# Fitting a helical minibinder to a surface of mixed chemistry

The site posed a problem of mixed chemistry. On the target, a PEP-CTERM protein-sorting domain-containing protein from *Roseobacter cerasinus*, oily side chains lay beside amides, hydroxyls and charged groups. A binder had to cover the former while accommodating the latter. All structures and binding outcomes described here were computed, and none was measured.

Target sequence: MMNTKLLLTLGFLSAWTSAPVDAATVTLSFIERDVGVFGTVSGSVDTDDLIRGVPALATPGVTILPALGLINITGPSATSLDVYNGFGAGPSVPFGTPGTVVTATSNTGDSFAFSNPFGTVDIRLDQGYTSLNPIQAAFQFDGATLADLGLSVGTTNISFTGDNTLQIVASVEAVTPVPLPASVLMLLMGVGAIRAMGSARKA

Starting binder, 70 residues: MKLTDILEEQFEELLEQYGISEARKEKLEKEFEASAKYIDEYAEKNGLTNDQLRQIADHAKSQLEAKIKQ

Co-folded model of the target and the binder:
Amino acid sequence: MMNTKLLLTLGFLSAWTSAPVDAATVTLSFIERDVGVFGTVSGSVDTDDLIRGVPALATPGVTILPALGLINITGPSATSLDVYNGFGAGPSVPFGTPGTVVTATSNTGDSFAFSNPFGTVDIRLDQGYTSLNPIQAAFQFDGATLADLGLSVGTTNISFTGDNTLQIVASVEAVTPVPLPASVLMLLMGVGAIRAMGSARKA
Amino acid sequence: MKLTDILEEQFEELLEQYGISEARKEKLEKEFEASAKYIDEYAEKNGLTNDQLRQIADHAKSQLEAKIKQ
């Protein structure tokens, strides 16, 4: 009886760990560093079940509005974008708060846009995108922090039509503490001692 | 500038282009009205630029067009 329950549990776990069938994930990653926030897009979109719209003119650049759930990443070489519409995620799916920095300093690579403030998902990809093709892009916000963008450390997953997932990951690059050199520490202690001695002599 | 004003112009163009009935036009306008007003309030509170509002309006135009073809 114990083995029967264990076998059913193991069978469930084995089915759970089986390779997923036709799931598509596009990941938008933000990494905060000393000199700014560095973003990437990687993964793919399954467009087979999305409604094809009228192509859009491409305006190069990156605009990120986390409080509105809006992502516009347009590659510098793009002249036209293929537009797809789908359902799911609801009327608005924010992934952050209002930021004071909303436009990237620079970007390279492919296009990826996602917006759903009006009850349907609007996705834009480079002209001629074939379903499940790799998407690769990079962008950066010089001098910014995650907070300036309206982002917090963590992962947000947004599901939409066709078993698609938009994954948004925000993180801070770890900085190894550097011990103060002995000369700097001795200087700081020395300045403190001099000030204390100076106050006593004024007496 | 307001998103609701931008969308009114864009919706009129799309609805004329596709020749939809007045009843369907009214229904579609109502479906977008609440979201557009919410975004106008957000934009005023958070200082969105006219260019950013035009980007949002362009996404709305695509979503309206998809609903018309449905």

The binder's second and third helices supplied most of the starting interface. Every substitution was made in the binder, and each candidate was built from, and compared with, the best design so far, called the baseline.

## Along the third helix

Changing glutamine 55 to arginine and isoleucine 56 to leucine was predicted to make binding much worse. Gln55 had donated or accepted a hydrogen bond at target Asn72, and Ile56 had rested against target Leu70. The candidate could not be placed reliably, so its new contacts were unknown.

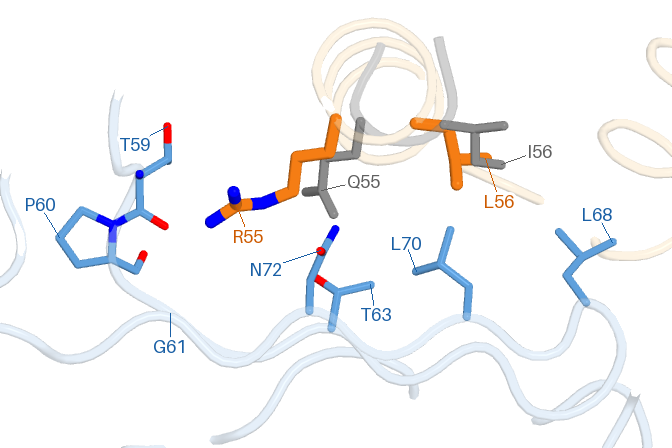
Glutamine 55 to arginine and isoleucine 56 to leucine, laid onto the earlier pose near target Leu70 and Asn72, with old side chains gray, new ones orange and target residues blue. Here and below, any dashes link polar atoms that lie close in one sampled model; the discussion ignores those that don't recur across predictions.

Alanine 36 to isoleucine, alanine 66 to glutamate and lysine 67 to arginine were together unfavorable for predicted binding. Ala66 had lain against target Asn85, while the other two had only grazed target Phe118. With no dependable model of the new complex, the cause remained open.

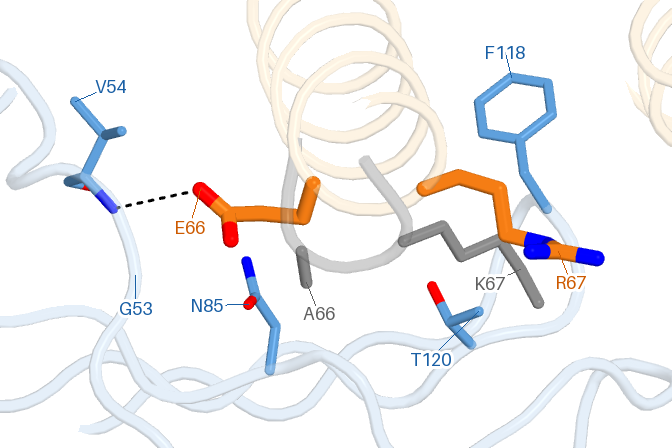
Alanine 66 to glutamate and lysine 67 to arginine, with target Asn85, Phe118 and Thr120.

Predicted binding with leucine 48 to phenylalanine and alanine 66 to serine worsened sharply. Leu48, in a loop, had scarcely reached target Leu65, and serine added a hydroxyl where Ala66 had met target Asn85. The binding geometry was again uncertain.

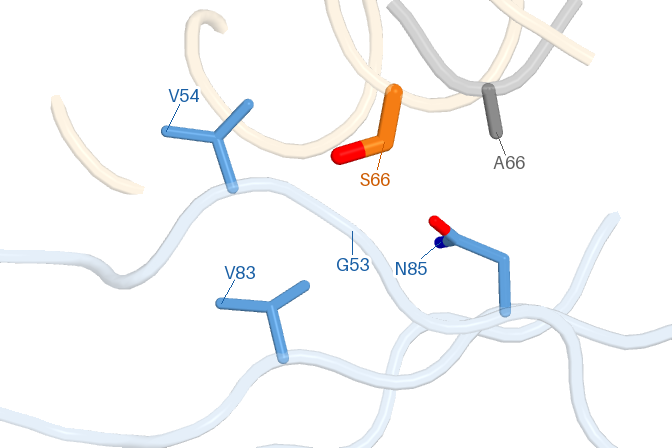
Alanine 66 to serine, with target Val83 and Asn85.

Asparagine 46 to glycine, serine 62 to threonine and glutamine 70 to phenylalanine weakened modelled binding. Asn46 had brushed target Pro98, Ser62 had skirted target Asp122 and Arg124, and Gln70 had leaned on target Phe87. Glycine and threonine can both destabilize helices, but no trustworthy structure emerged to support that explanation. The starting design remained the baseline.

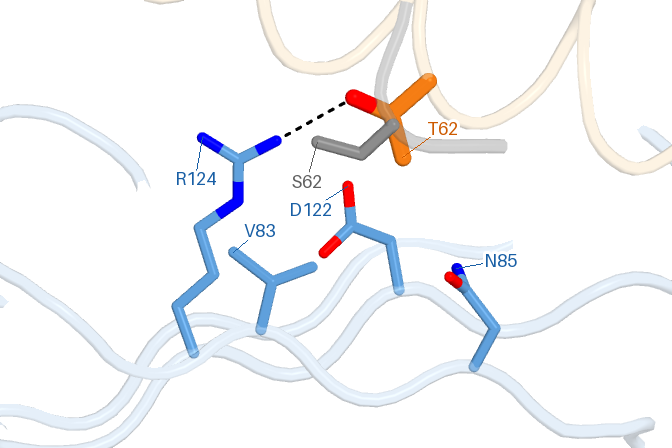
Serine 62 to threonine, with target Val83, Asn85, Asp122 and Arg124.

## The strand surface around target Asp122

With histidine 59 to phenylalanine and glutamine 63 to isoleucine, the binder was expected to bind far better. His59 had hydrogen-bonded to target Asn72 and Asp122. Phe59 gave up those bonds but spread across target Leu70, Asn72, Ala113, Ser115, Asp122 and Arg124. Ile63 lost the glutamine's hydrogen bond to the backbone of target Ser115 while staying against target Phe118 and Thr120.

Burying a polar group costs it its water, so nonpolar packing may have paid better here than hydrogen bonding. The credit belonged to the pair, and both entered the baseline.

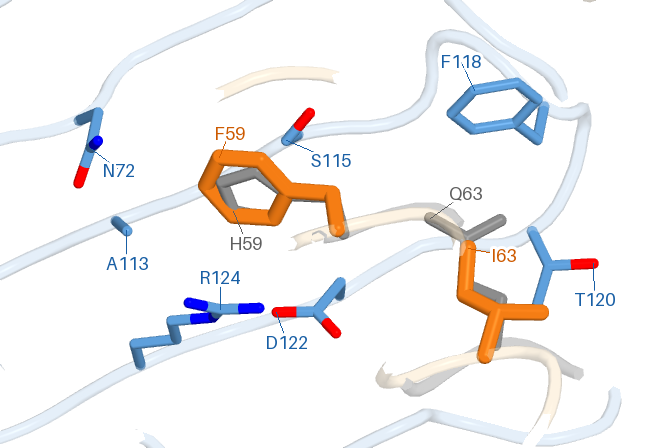
Histidine 59 to phenylalanine and glutamine 63 to isoleucine, with target Asn72, Ser115, Phe118, Thr120 and Asp122.

## Target Phe118 and the edges of the site

Leucine 3 to tyrosine, tyrosine 18 to tryptophan and alanine 36 to serine were strongly unfavorable for computed binding. Position 3 still only grazed target Phe118, Ser36 lost the alanine's faint contact with it, and position 18 made no lasting contact either way. Elsewhere, binder Ile56 traded target Phe118 for Leu65 and Leu70, and binder Gln55 lost a hydrogen bond to target Thr63. The harm may therefore have been indirect.

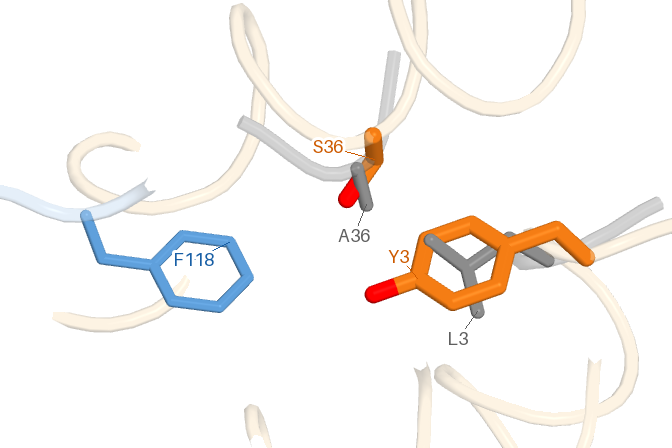
Leucine 3 to tyrosine and alanine 36 to serine, with target Phe118.

Predicted binding with glutamine 52 to valine, alanine 66 to phenylalanine and glutamine 70 to asparagine improved. Position 52 moved from target Val102 to Thr63. Where Ala66 had met only target Asn85, the ring also reached target Ile51, Phe87 and Thr120, and Asn70 settled more closely on Phe87. Wider coverage plausibly helped, though no single substitution was isolated. All three were carried forward.

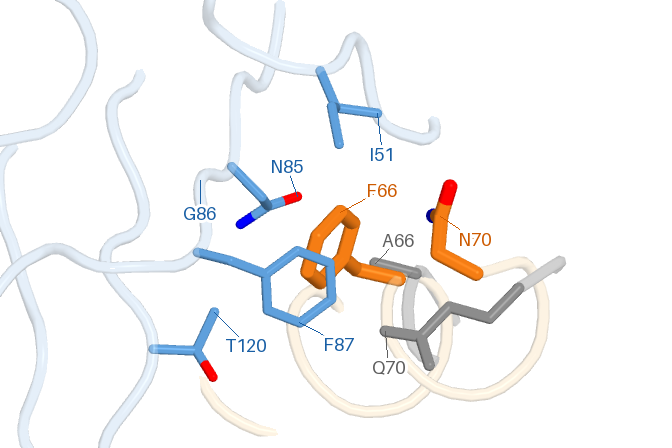
Alanine 66 to phenylalanine and glutamine 70 to asparagine, with target Ile51, Asn85, Phe87 and Thr120.

Leucine 3 to histidine and glutamate 65 to aspartate greatly weakened modelled binding. Leu3 had been resting on target Phe118 and Glu65 on target Val54, and neither replacement maintained its contact. The binder shifted, gaining contacts elsewhere but pulling its Phe32, Ile39 and Ile56 off target Phe118. That suggested that the nonpolar cluster around this ring helped to seat the helices.

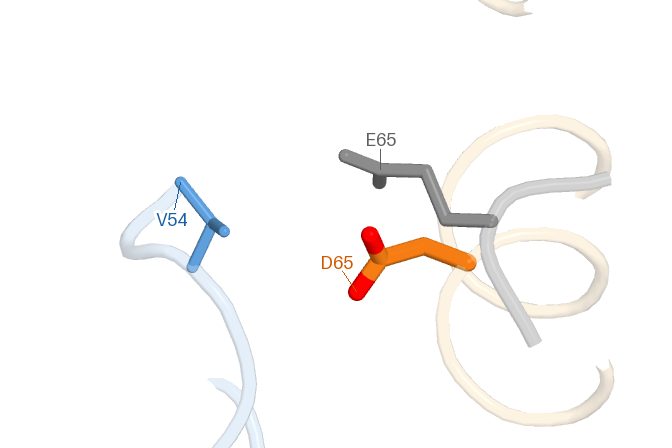
Glutamate 65 to aspartate near target Val54, with the old binder laid onto the new pose.

Once asparagine 46 to tryptophan, isoleucine 56 to tyrosine and lysine 67 to tryptophan were introduced, the binder was expected to bind worse. Position 46 stayed on target Pro98, and Trp67 gained packing on target Phe118 and a hydrogen bond to target Thr120. However, Ile56 had fitted against target Leu65 and Phe118, whereas Tyr56 only skimmed target Leu70 and Pro117. Binder Ile39 and Ala60 also left Phe118, so the added bulk apparently disrupted more than it supplied. The baseline stood.

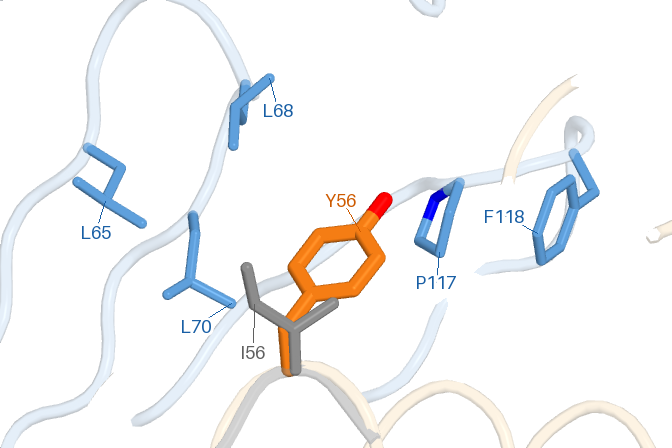
Isoleucine 56 to tyrosine, with target Leu65, Leu70, Pro117 and Phe118.

## Facing target Asp122 and Arg124

Phenylalanine 32 to tyrosine, phenylalanine 59 to methionine and serine 62 to aspartate were highly unfavorable for predicted binding. Tyr32 remained on target Phe118, but Met59 kept only target Leu70 and Asn72 from the ring's broad footprint. Asp62 replaced the serine's hydrogen bond to target Arg124 with a salt bridge, yet also sat near the negative target Asp122. Lost packing and charge repulsion could both have contributed.

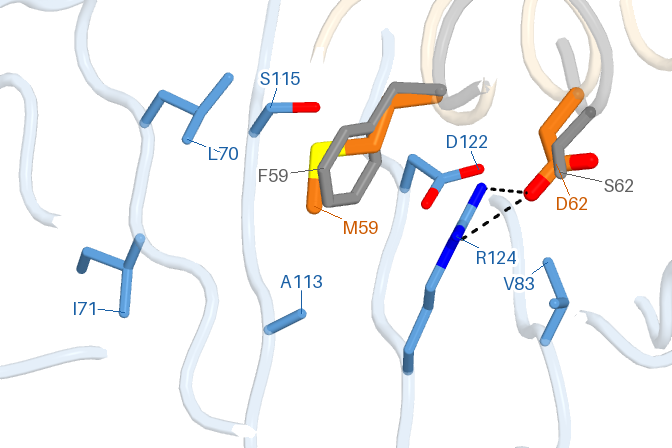
Phenylalanine 59 to methionine and serine 62 to aspartate, with target Leu70, Ser115, Asp122 and Arg124.

Computed binding with leucine 3 to methionine, phenylalanine 59 to glutamate and phenylalanine 66 to leucine fell steeply. Met3 loosened the contact with target Phe118, and Leu66 no longer reached target Phe87 or Thr120. Glu59 hydrogen-bonded to target Ser115 but surrendered most of the ring's packing and brought another carboxylate close to target Asp122, probably a poor exchange. Neither this candidate nor the previous one was kept.

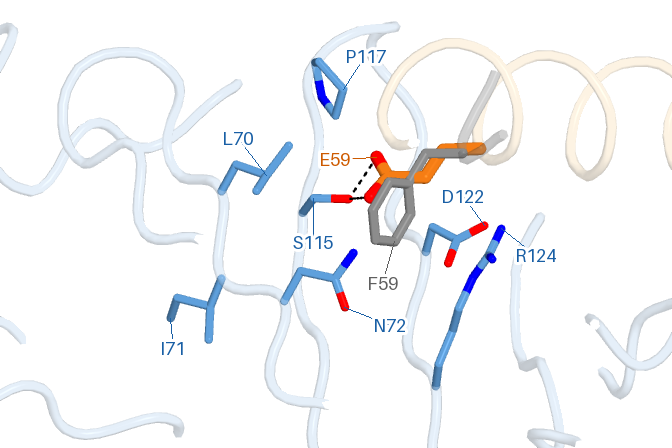
Phenylalanine 59 to glutamate, with target Leu70, Ser115, Asp122 and Arg124.

## The rim at target Asn85 and Pro98

Alanine 36 to valine and phenylalanine 66 to isoleucine left modelled binding about unchanged. Val36 grazed target Phe118 as alanine had. Ile66 lay against target Gly53 and Asn85, giving up Ile51, Phe87 and Thr120, which suggested that the ring's wider reach was dispensable. The baseline kept Phe66.

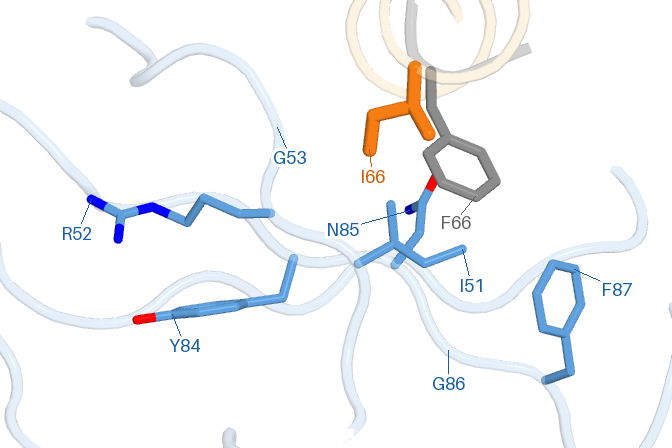
Phenylalanine 66 to isoleucine, with target Ile51, Gly53, Asn85 and Phe87.

Given phenylalanine 11 to leucine, serine 35 to alanine and phenylalanine 66 to asparagine, the binder was expected to bind about equally well. Position 11 had no persistent target contact in either form. Ala35 stayed on target Phe118 but lost the serine's hydrogen bond to the backbone of target Pro117. Asn66 touched only target Asn85, forming a hydrogen bond that may have offset the lost packing, and binder Lys69 picked up target Val54. The baseline did not change.

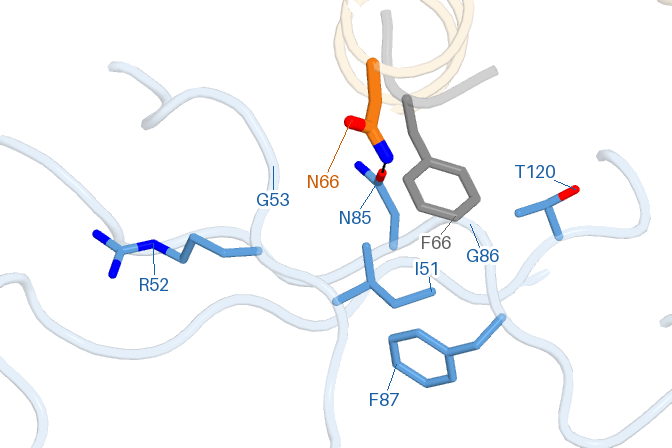
Phenylalanine 66 to asparagine, with target Ile51, Asn85, Phe87 and Thr120.

Tyrosine 42 to isoleucine and phenylalanine 66 to leucine were unfavorable for predicted binding. Tyr42 had spanned target Ala67, Leu68 and Pro98, whereas Ile42 reached only Leu68, and Leu66 retained only target Asn85. Since other smaller residues had been tolerated at 66, losing the tyrosine was the likelier cause, although leucine itself was not cleared.

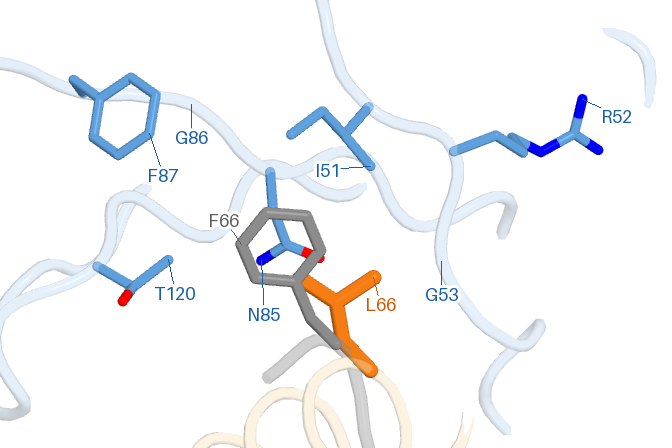
Phenylalanine 66 to leucine, with target Ile51, Asn85, Phe87 and Thr120.

Modelled binding with glutamine 10 to isoleucine, leucine 15 to glutamine and asparagine 46 to tyrosine improved. Positions 10 and 15 held no lasting target contact before or after, and Tyr46 lay on target Pro98 as asparagine had. Aromatic rings stack well on proline, but tryptophan here had belonged to a losing candidate. Binder Ile63 also slipped off target Asp122, and binder Phe66 off target Phe87 and Thr120, so the contacts did not explain the gain. All three substitutions were retained.

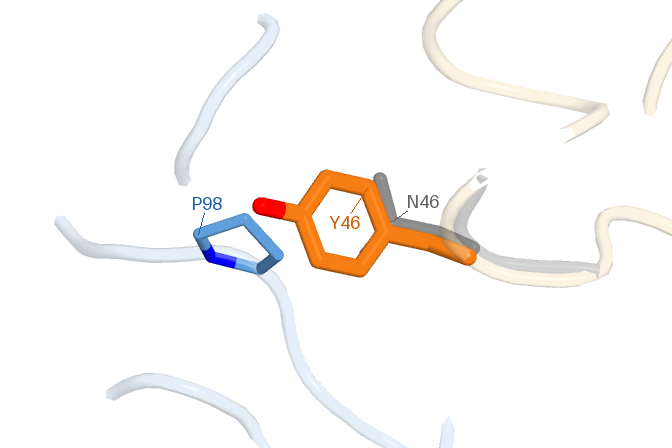
Asparagine 46 to tyrosine, with target Pro98.

## The interface as a whole

That candidate was the best overall, with a confidently modelled interface and far better predicted binding than the starting design.

Final binder: MKLTDILEEIFEELQEQYGISEARKEKLEKEFEASAKYIDEYAEKYGLTNDVLRQIADFAKSILEFKIKN

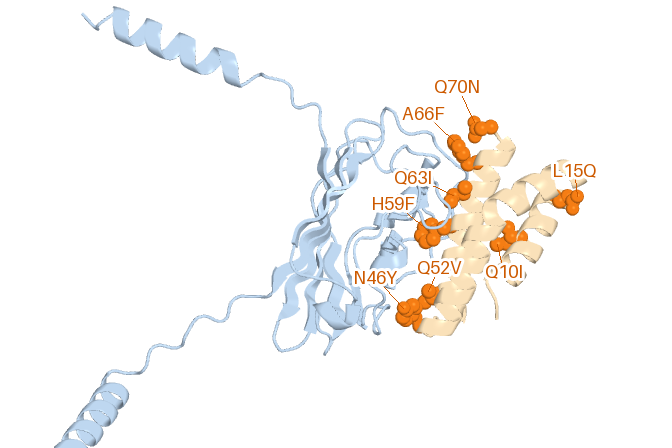
The whole final complex, with the target pale blue, the binder pale orange and side chains that differ from the start as orange spheres.

The predictions favored nonpolar packing at the center: phenylalanine at binder position 59, across the target's strands, and isoleucine at 63, joining binder Leu3, Phe32, Ile39, Ile56 and Ala60 around target Phe118. They favored tyrosines at binder positions 42 and 46, beside target Pro98. The preferred design also kept polar partners, with binder Gln55 bonding to target Thr63 and Asn72, and binder Asp58 and Ser62 to target Arg124. Binder position 66 was more permissive, accepting phenylalanine, isoleucine or asparagine against target Asn85.

The predictions disfavored candidates that replaced binder Leu3 or Ile56, removed the ring at 42 or 59, or placed an acid at 59 or 62 near target Asp122. Because substitutions always came in groups, each of these preferences remained an inference.